Scientist: The target is a carrier domain-containing protein from Malvales, or possibly one domain of it: MSAPAYSLEKHEVTTRVLDLLRSIPFIDPSKVITTANFKQDLQLYVLDNVEVMMAVVEEFALDIPDNDGQKIATTAHLIDNITAHPQA

The starting design is a 92-residue minibinder: SPPEIPVELPFEVSEDEVDEEVLEKAAEIVLALENESSEDVIESVRLERKLSDNIRLVEIRMKNGKVWRMAVIRDPDAPEPTYTFYVREVAQ

Predicted complex (target, then binder):
Amino acid sequence: MSAPAYSLEKHEVTTRVLDLLRSIPFIDPSKVITTANFKQDLQLYVLDNVEVMMAVVEEFALDIPDNDGQKIATTAHLIDNITAHPQA
Amino acid sequence: SPPEIPVELPFEVSEDEVDEEVLEKAAEIVLALENESSEDVIESVRLERKLSDNIRLVEIRMKNGKVWRMAVIRDPDAPEPTYTFYVREVAQ
């Protein structure tokens, strides 16, 4: 009998993502909410997004999908992307 | 953070040569932005991190102490390999 792969629970991912984003020096922690838009609300441009993605990879031990990493535009999109990733 | 300067470049190199070409083009972009013609003003050009085949970070240090960083993004959906360099001078 083999154990199935499983994903992180969404509530746990939400808490960890919000805490991670609030810890990043160039992000205003008061603007970090689940519906925050990265560019419009957090002032994250392309280079900033790459920095955030590096932090996410390290926190959650993930691989970044080739075409999805630059299409994530909101905190909610990031949370959903992480939640959908299998943990090996 | 302040906006970056986008520079879009197609590459016609084999996959094994992409990292070297990225560093070469990054240096050319910085020289143009600094209005310089010689690499003598550059202290170092390095691939700071490669997150994937589509996402690279490059750091260029100038001999005068100025630092540039670039996100180098390949669109995986483009019909030919095209790289956009998002360039920012790093605050000291």
């Amino acid at each position: 009998m083999s154990a199935p792969a499983y994903s992180l629970e969404k509530h746990e991912v939400t808490t960890r993502v919000l805490d991670l984003l609030r810890s990043i020096p160039f992000i205003d922690p008061s603007k970090v909410i689940t519906t925050a838009n990265f560019k419009q609300d957090l002032q994250l441009y392309v280079l900033d997004n790459v920095e955030v993605m590096m932090a996410v990879v390290e926190e959650f031990a993930l691989d970044i999908p080739d075409n999805d990493g630059q299409k994530i535009a909101t905190t909610a999109h990031l949370i959903d992307n992480i939640t959908a990733h299998p943990q090996a | 953070s302040p906006p970056e300067i986008p520079v879009e470049l197609p590459f016609e190199v084999s996959e094994d040569e992409v990292d070297e070409e990225v560093l070469e083009k990054a240096a050319e972009i910085v020289l143009a932005l600094e209005n310089e013609s010689s690499e003598d003003v550059i202290e170092s050009v390095r691939l700071e991190r490669k997150l994937s085949d589509n996402i690279r970070l490059v750091e260029i240090r100038m001999k005068n102490g100025k630092v540039w960083r670039m996100a180098v993004i390949r669109d995986p959906d483009a019909p030919e390999p095209t790289y956009t360099f998002y360039v920012r001078e790093v605050a000291q």

Where do they meet?

Colleague: The binder's sheet lies against the target's helical V46, L47, V50 and M54, with salt bridges to D48 and E51. Its N-terminal loop reaches the target's Q43 and Y45. Every structure and binding effect we discuss is a computational prediction, not a measurement.

Scientist: Take R to K at position 69, on the binder's fourth strand. The arginine forms a salt bridge with the target's E51.

Colleague: The variant ranks about level with the parent sequence and is not kept. Lysine preserves the bridge, so either positive side chain seems to serve.

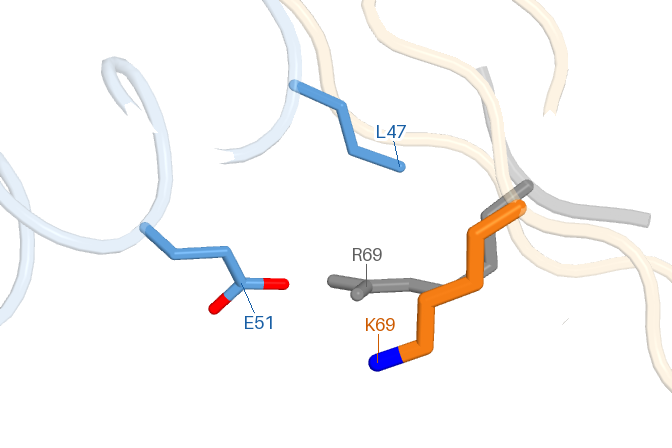
R to K at position 69 near the target's L47 and E51, with the old side chain gray, the new one orange and target residues blue. Here and below, any dashes link polar atoms that lie close in one sampled model; the text counts only contacts that most of the models share.

Scientist: What about N to Q at position 54 with L to A at position 57? Loop residue N54 has no lasting contact, while L57, on strand three, rests against the target's V50 and M54.

Colleague: Predicted binding is essentially unchanged, and neither is kept. Q54 stays uninvolved, and A57 retains only M54. The binder's A71 picks up V50, perhaps compensating, though some N-terminal contacts disappear.

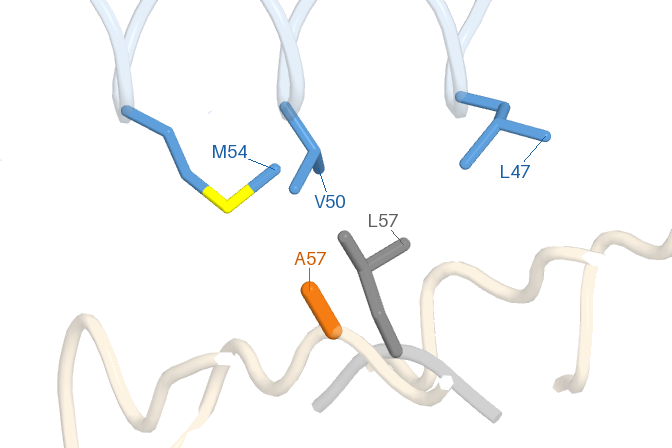
L to A at position 57, with the target's L47, V50 and M54.

Scientist: And A to F at position 71? That fourth-strand alanine sits against the target's L47.

Colleague: It ranks far lower, and no reliable bound arrangement emerges. There is probably too little room for a ring between the sheet and the helix.

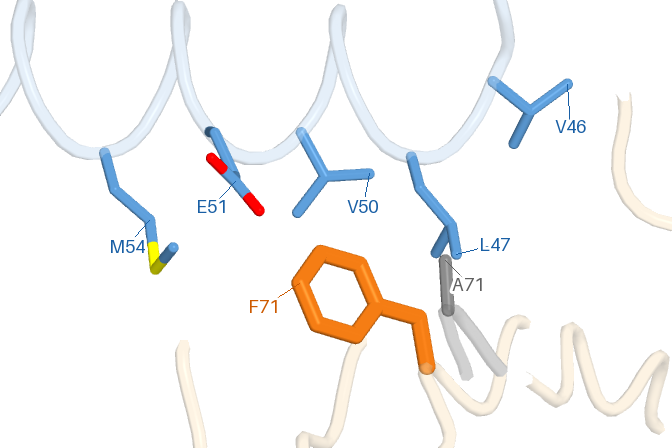
A to F at position 71, facing the target's V46, L47, V50, E51 and M54.

Scientist: Suppose A to F at position 71 comes with L to H at position 51, where a second-strand leucine contacts the target's M54?

Colleague: Again the ranking drops steeply, with no dependable placement. F71 does that alone, so we learn little about histidine.

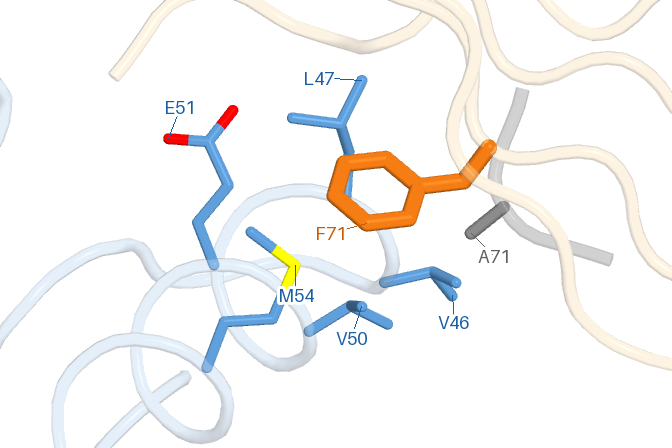
A to F at position 71 in the paired variant, with the target's L47, V50 and M54.

Scientist: In the N-terminal loop, consider P to M at position 2 and E to F at position 4. P2 grazes the target's Y45. E4 lies against Y45, V46 and L47, hydrogen bonding to the backbone of V46 and L47, although it is near the like-charged D48.

Colleague: The pair is predicted to weaken binding. M2 makes no steady contact, and F4 keeps only Y45. A phenyl ring cannot accept those hydrogen bonds, a plausible cause, though losing proline may also loosen the loop.

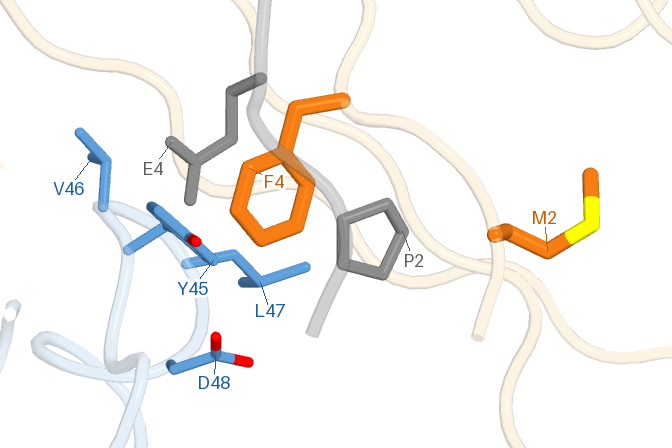
E to F at position 4 and P to M at position 2, by the target's Y45, V46, L47 and D48.

Scientist: How about Y to D at position 86? This fifth-strand tyrosine covers the target's V46.

Colleague: That ranks much lower, leaving the complex uncertain. A short, charged side chain is presumably a poor partner for a hydrophobic valine.

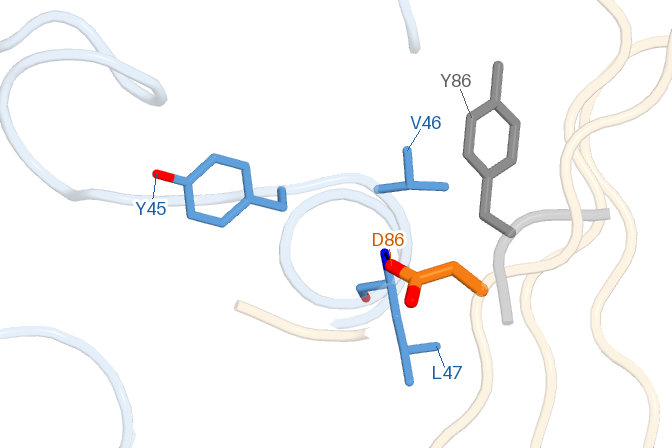
Y to D at position 86, near the target's Y45, V46 and L47.

Scientist: What does A to M at position 71 do, at the contact with the target's L47?

Colleague: It is predicted to weaken binding sharply, and the binder finds no convincing position. Even a flexible side chain fails here, which suggests size is the problem.

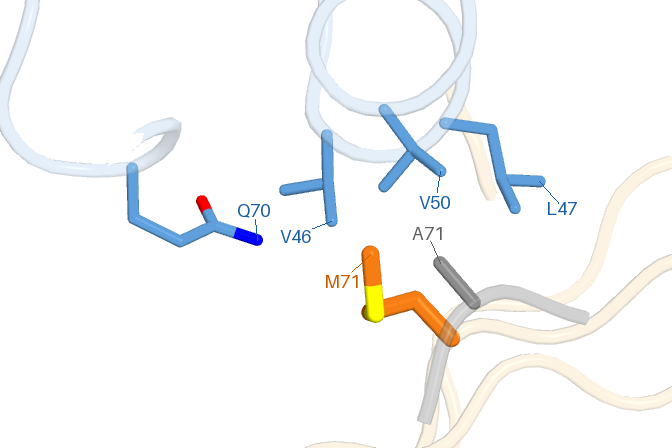
A to M at position 71, with the target's V46, L47, V50 and Q70.

Scientist: Take E to S at position 4 with R to K at position 49. E4 bonds to the target's backbone, and R49, on strand two, leans on its M54.

Colleague: This variant ranks lower. K49 still meets M54, but S4 has no steady contact, and the binder's S1 loses its hydrogen bonds to the target's Q43 and D48. Serine may be too short, although the mutations aren't separated.

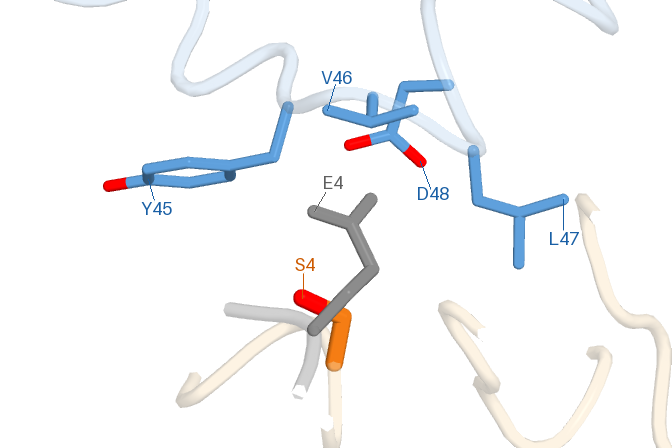
E to S at position 4, beside the target's Y45, V46, L47 and D48.

Scientist: And R to F at position 88? That fifth-strand arginine lies along the target's L47 and forms a salt bridge with D48.

Colleague: Predicted binding weakens. Phenylalanine keeps L47 but loses the bridge, and some N-terminal contacts go too. Hydrophobic contact apparently cannot replace the charge.

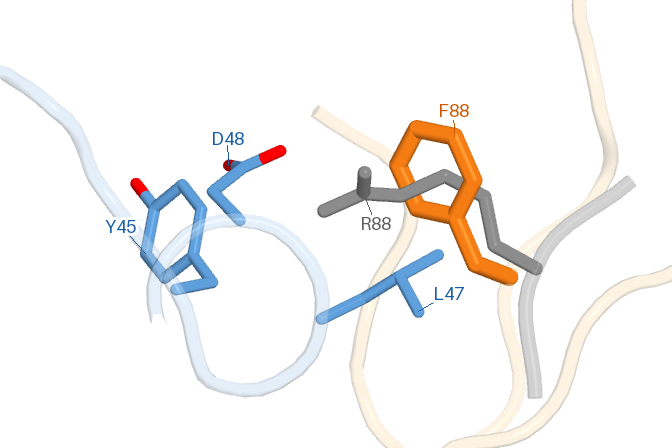
R to F at position 88, with the target's Y45, L47 and D48.

Scientist: What if A to M at position 71 is joined by I to L at position 73? A71 meets the target's L47, and its strand neighbor I73 touches V46 and Q70.

Colleague: The variant ranks far below the parent sequence, without a trustworthy complex. M71 alone is enough for that, and leucine offers no rescue.

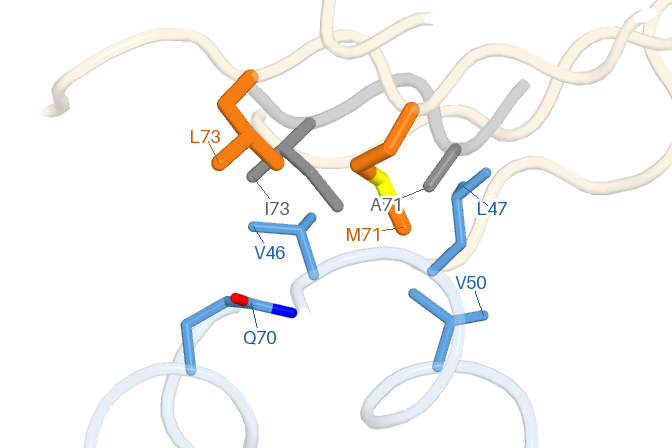
A to M at position 71 and I to L at position 73, facing the target's V46, L47, V50 and Q70.

Scientist: Consider E to I at position 4 by itself, replacing the glutamate that bonds to the target's V46 and L47 backbone.

Colleague: It ranks lower. I4 makes no lasting contact, and the binder's S1 and P3 lose their holds, despite a new bridge from its R88 to the target's E51. Glutamate seems to anchor the loop by accepting hydrogen bonds from backbone amides at the start of the helix.

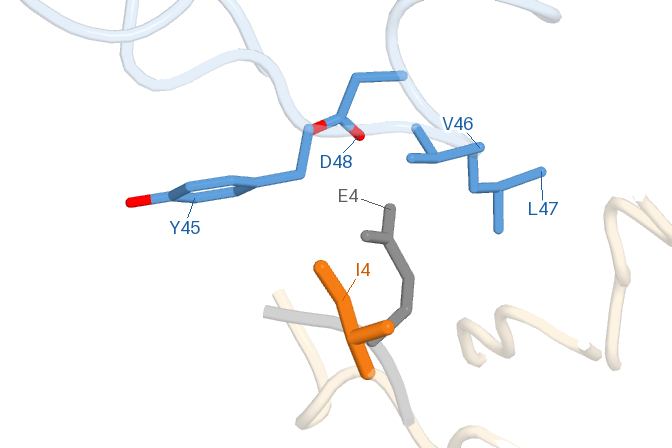
E to I at position 4, near the target's Y45, V46, L47 and D48.

Scientist: How about I to F at position 55 with R to W at position 88? I55, on strand three, contacts the target's V50, while R88 engages L47 and D48.

Colleague: Together they are predicted to weaken binding greatly, and no credible arrangement appears. Both add bulk and tryptophan cannot form the salt bridge, but neither can be singled out.

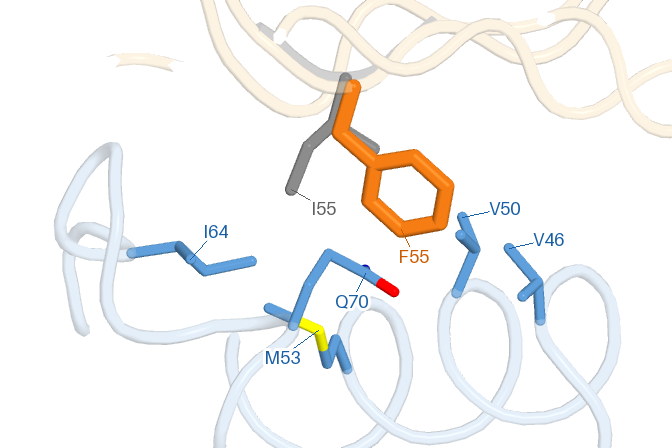
I to F at position 55, with the variant overlaid on the earlier design's pose near the target's V46, V50, M53, I64 and Q70.

Scientist: And Y to M at position 86, over the target's V46?

Colleague: This ranks lower, though less drastically than aspartate. Methionine still touches V46, but the binder's N-terminus loses contacts with the target's Q43 and Y45. Hydrophobicity seems to help, with the broad aromatic ring fitting better.

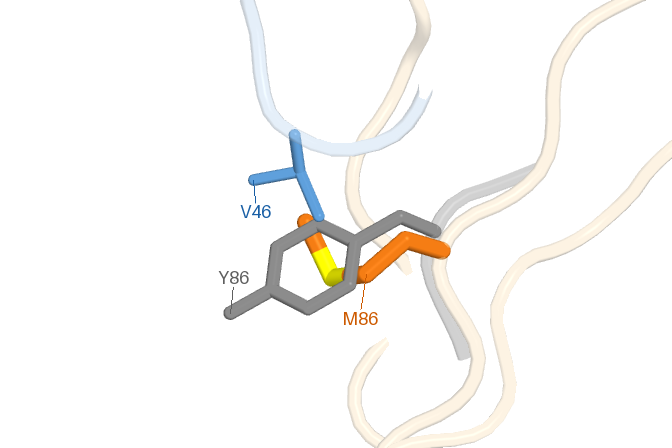
Y to M at position 86, beside the target's V46.

Scientist: Take E to F at position 4 with L to R at position 51, replacing the loop's backbone bonds and the leucine against the target's M54.

Colleague: The prediction is weaker binding. R51 keeps M54, hydrogen bonds to the target's I64 backbone and forms a salt bridge with its D66. But F4 has no steady contact, and S1 and P3 let go. Losing the loop's anchor probably outweighs the gains.

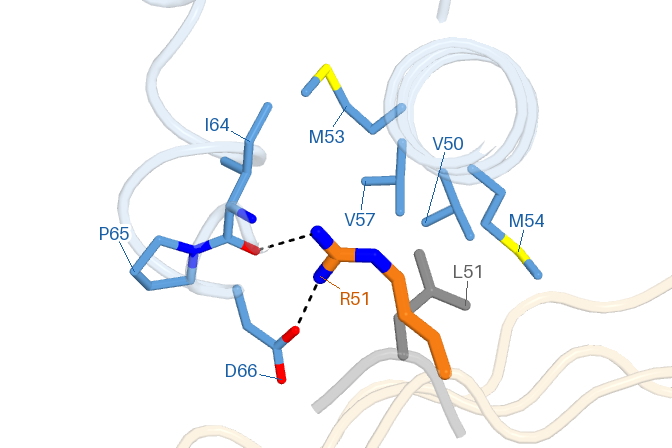
L to R at position 51, with the target's M54, I64 and D66.

Scientist: What about M to I at position 70? This fourth-strand methionine only brushes the target's L47.

Colleague: The ranking hardly moves, so the parent sequence stays. Isoleucine is just as peripheral, which likely explains it, though a few N-terminal contacts drop away.

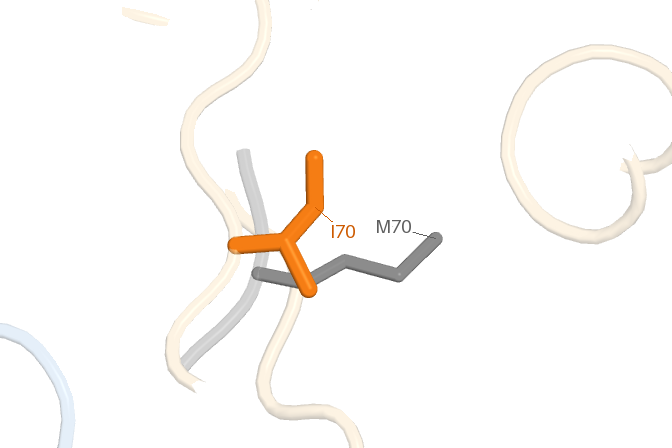
M to I at position 70, with no target residue near enough to draw.

Scientist: And R to Q at position 49 with I to T at position 55? The old residues touch the target's M54 and V50, respectively.

Colleague: That ranks about the same and is not carried forward. Both contacts survive, while the binder's I73 loses the target's Q70. Smaller polar residues appear tolerable here.

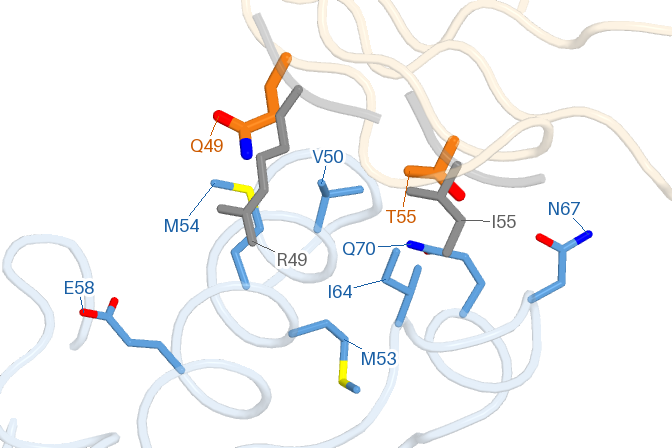
I to T at position 55 and R to Q at position 49, near the target's V50, M53, M54 and E58.

Scientist: Consider R to G at position 49, removing the side chain that leans on the target's M54.

Colleague: It ranks higher and becomes the parent sequence. Glycine only skims M54, but the binder's L51 gains the target's M53, L57 gains E51, and A71 gains V50, while I73 loses V46 and Q70. Removing a long side chain, which lysine and glutamine still supply, may let the sheet settle differently.

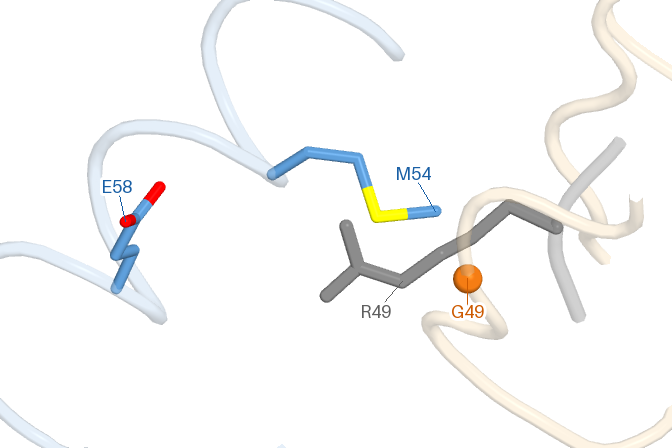
R to G at position 49, by the target's M54 and E58.

Scientist: With G49 in place, what does I to T at position 55 do? The isoleucine contacts the target's V50.

Colleague: It is predicted to strengthen binding and is kept. Threonine retains V50 and hydrogen bonds to the target's D68. The binder's S52 also bonds to D68, and L51 trades V50 for it. Threonine's methyl and hydroxyl suit this mixed surface. It brought no gain alongside Q49, so the benefit may depend on the fit with G49.

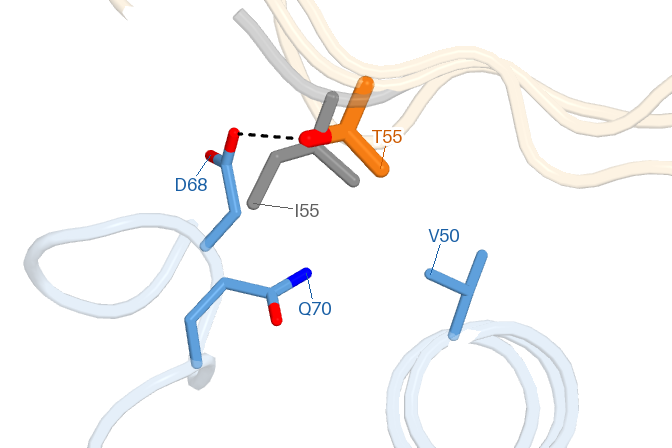
I to T at position 55, with the target's V50, D68 and Q70.

Scientist: How about S to N at position 1 with R to K at position 88? S1 hydrogen bonds to the target's Q43 backbone and D48, while R88 touches L47 and pairs with D48.

Colleague: The variant ranks higher, and both mutations are kept. N1 and K88 hold the same partners, and the binder's E4 no longer sits close to the target's D48. Reduced repulsion might help, but the contacts don't clearly explain the gain or assign it to either mutation.

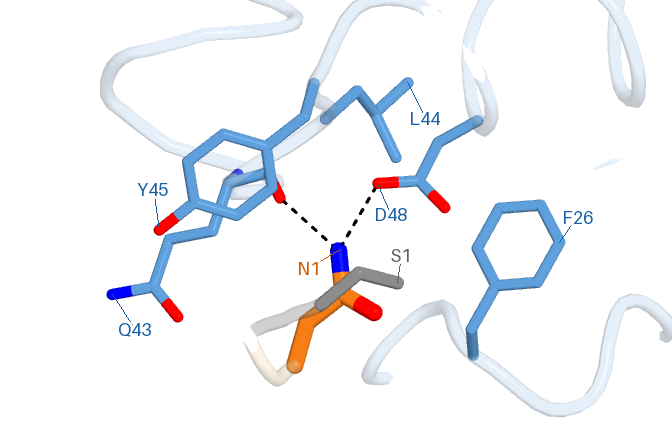
S to N at position 1, near the target's F26, Q43, L44, Y45 and D48.

Scientist: Which design is best overall?

Colleague: The one carrying N1, G49, T55 and K88. It ranks far above the start, with a confidently predicted interface: NPPEIPVELPFEVSEDEVDEEVLEKAAEIVLALENESSEDVIESVRLEGKLSDNTRLVEIRMKNGKVWRMAVIRDPDAPEPTYTFYVKEVAQ

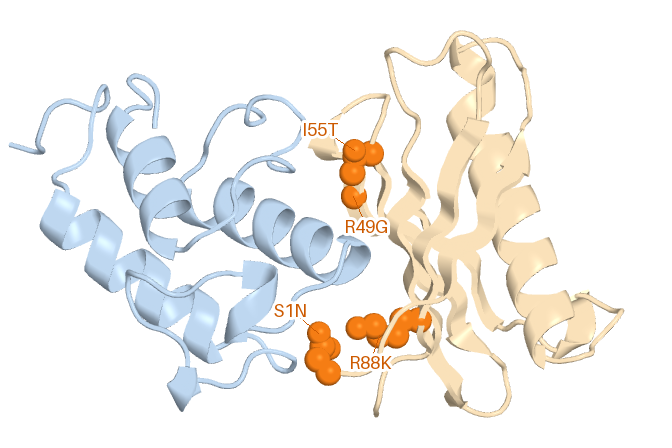
The final complex, with the target pale blue, the binder pale orange and side chains that differ from the start as orange spheres.

Scientist: So what does this target want from a binder?

Colleague: The predictions favor close hydrophobic contact with its V46, L47, V50 and M54, surrounded by polar partners. On the binder, that means a small alanine at 71, tyrosine at 86, and leucines at 51 and 57, though 57 tolerates alanine in one pairing. Positive side chains at 69 and 88 meet the target's E51 and D48. Glutamate at 4 anchors the N-terminal loop to the target's backbone, with a hydrogen-bonding residue at 1. Glycine at 49 is favored, and with it threonine at 55, reaching the target's D68.

They disfavor bulk at 71, replacing E4, trading the charge at 88 for an aromatic ring, and giving up tyrosine at 86, especially for aspartate.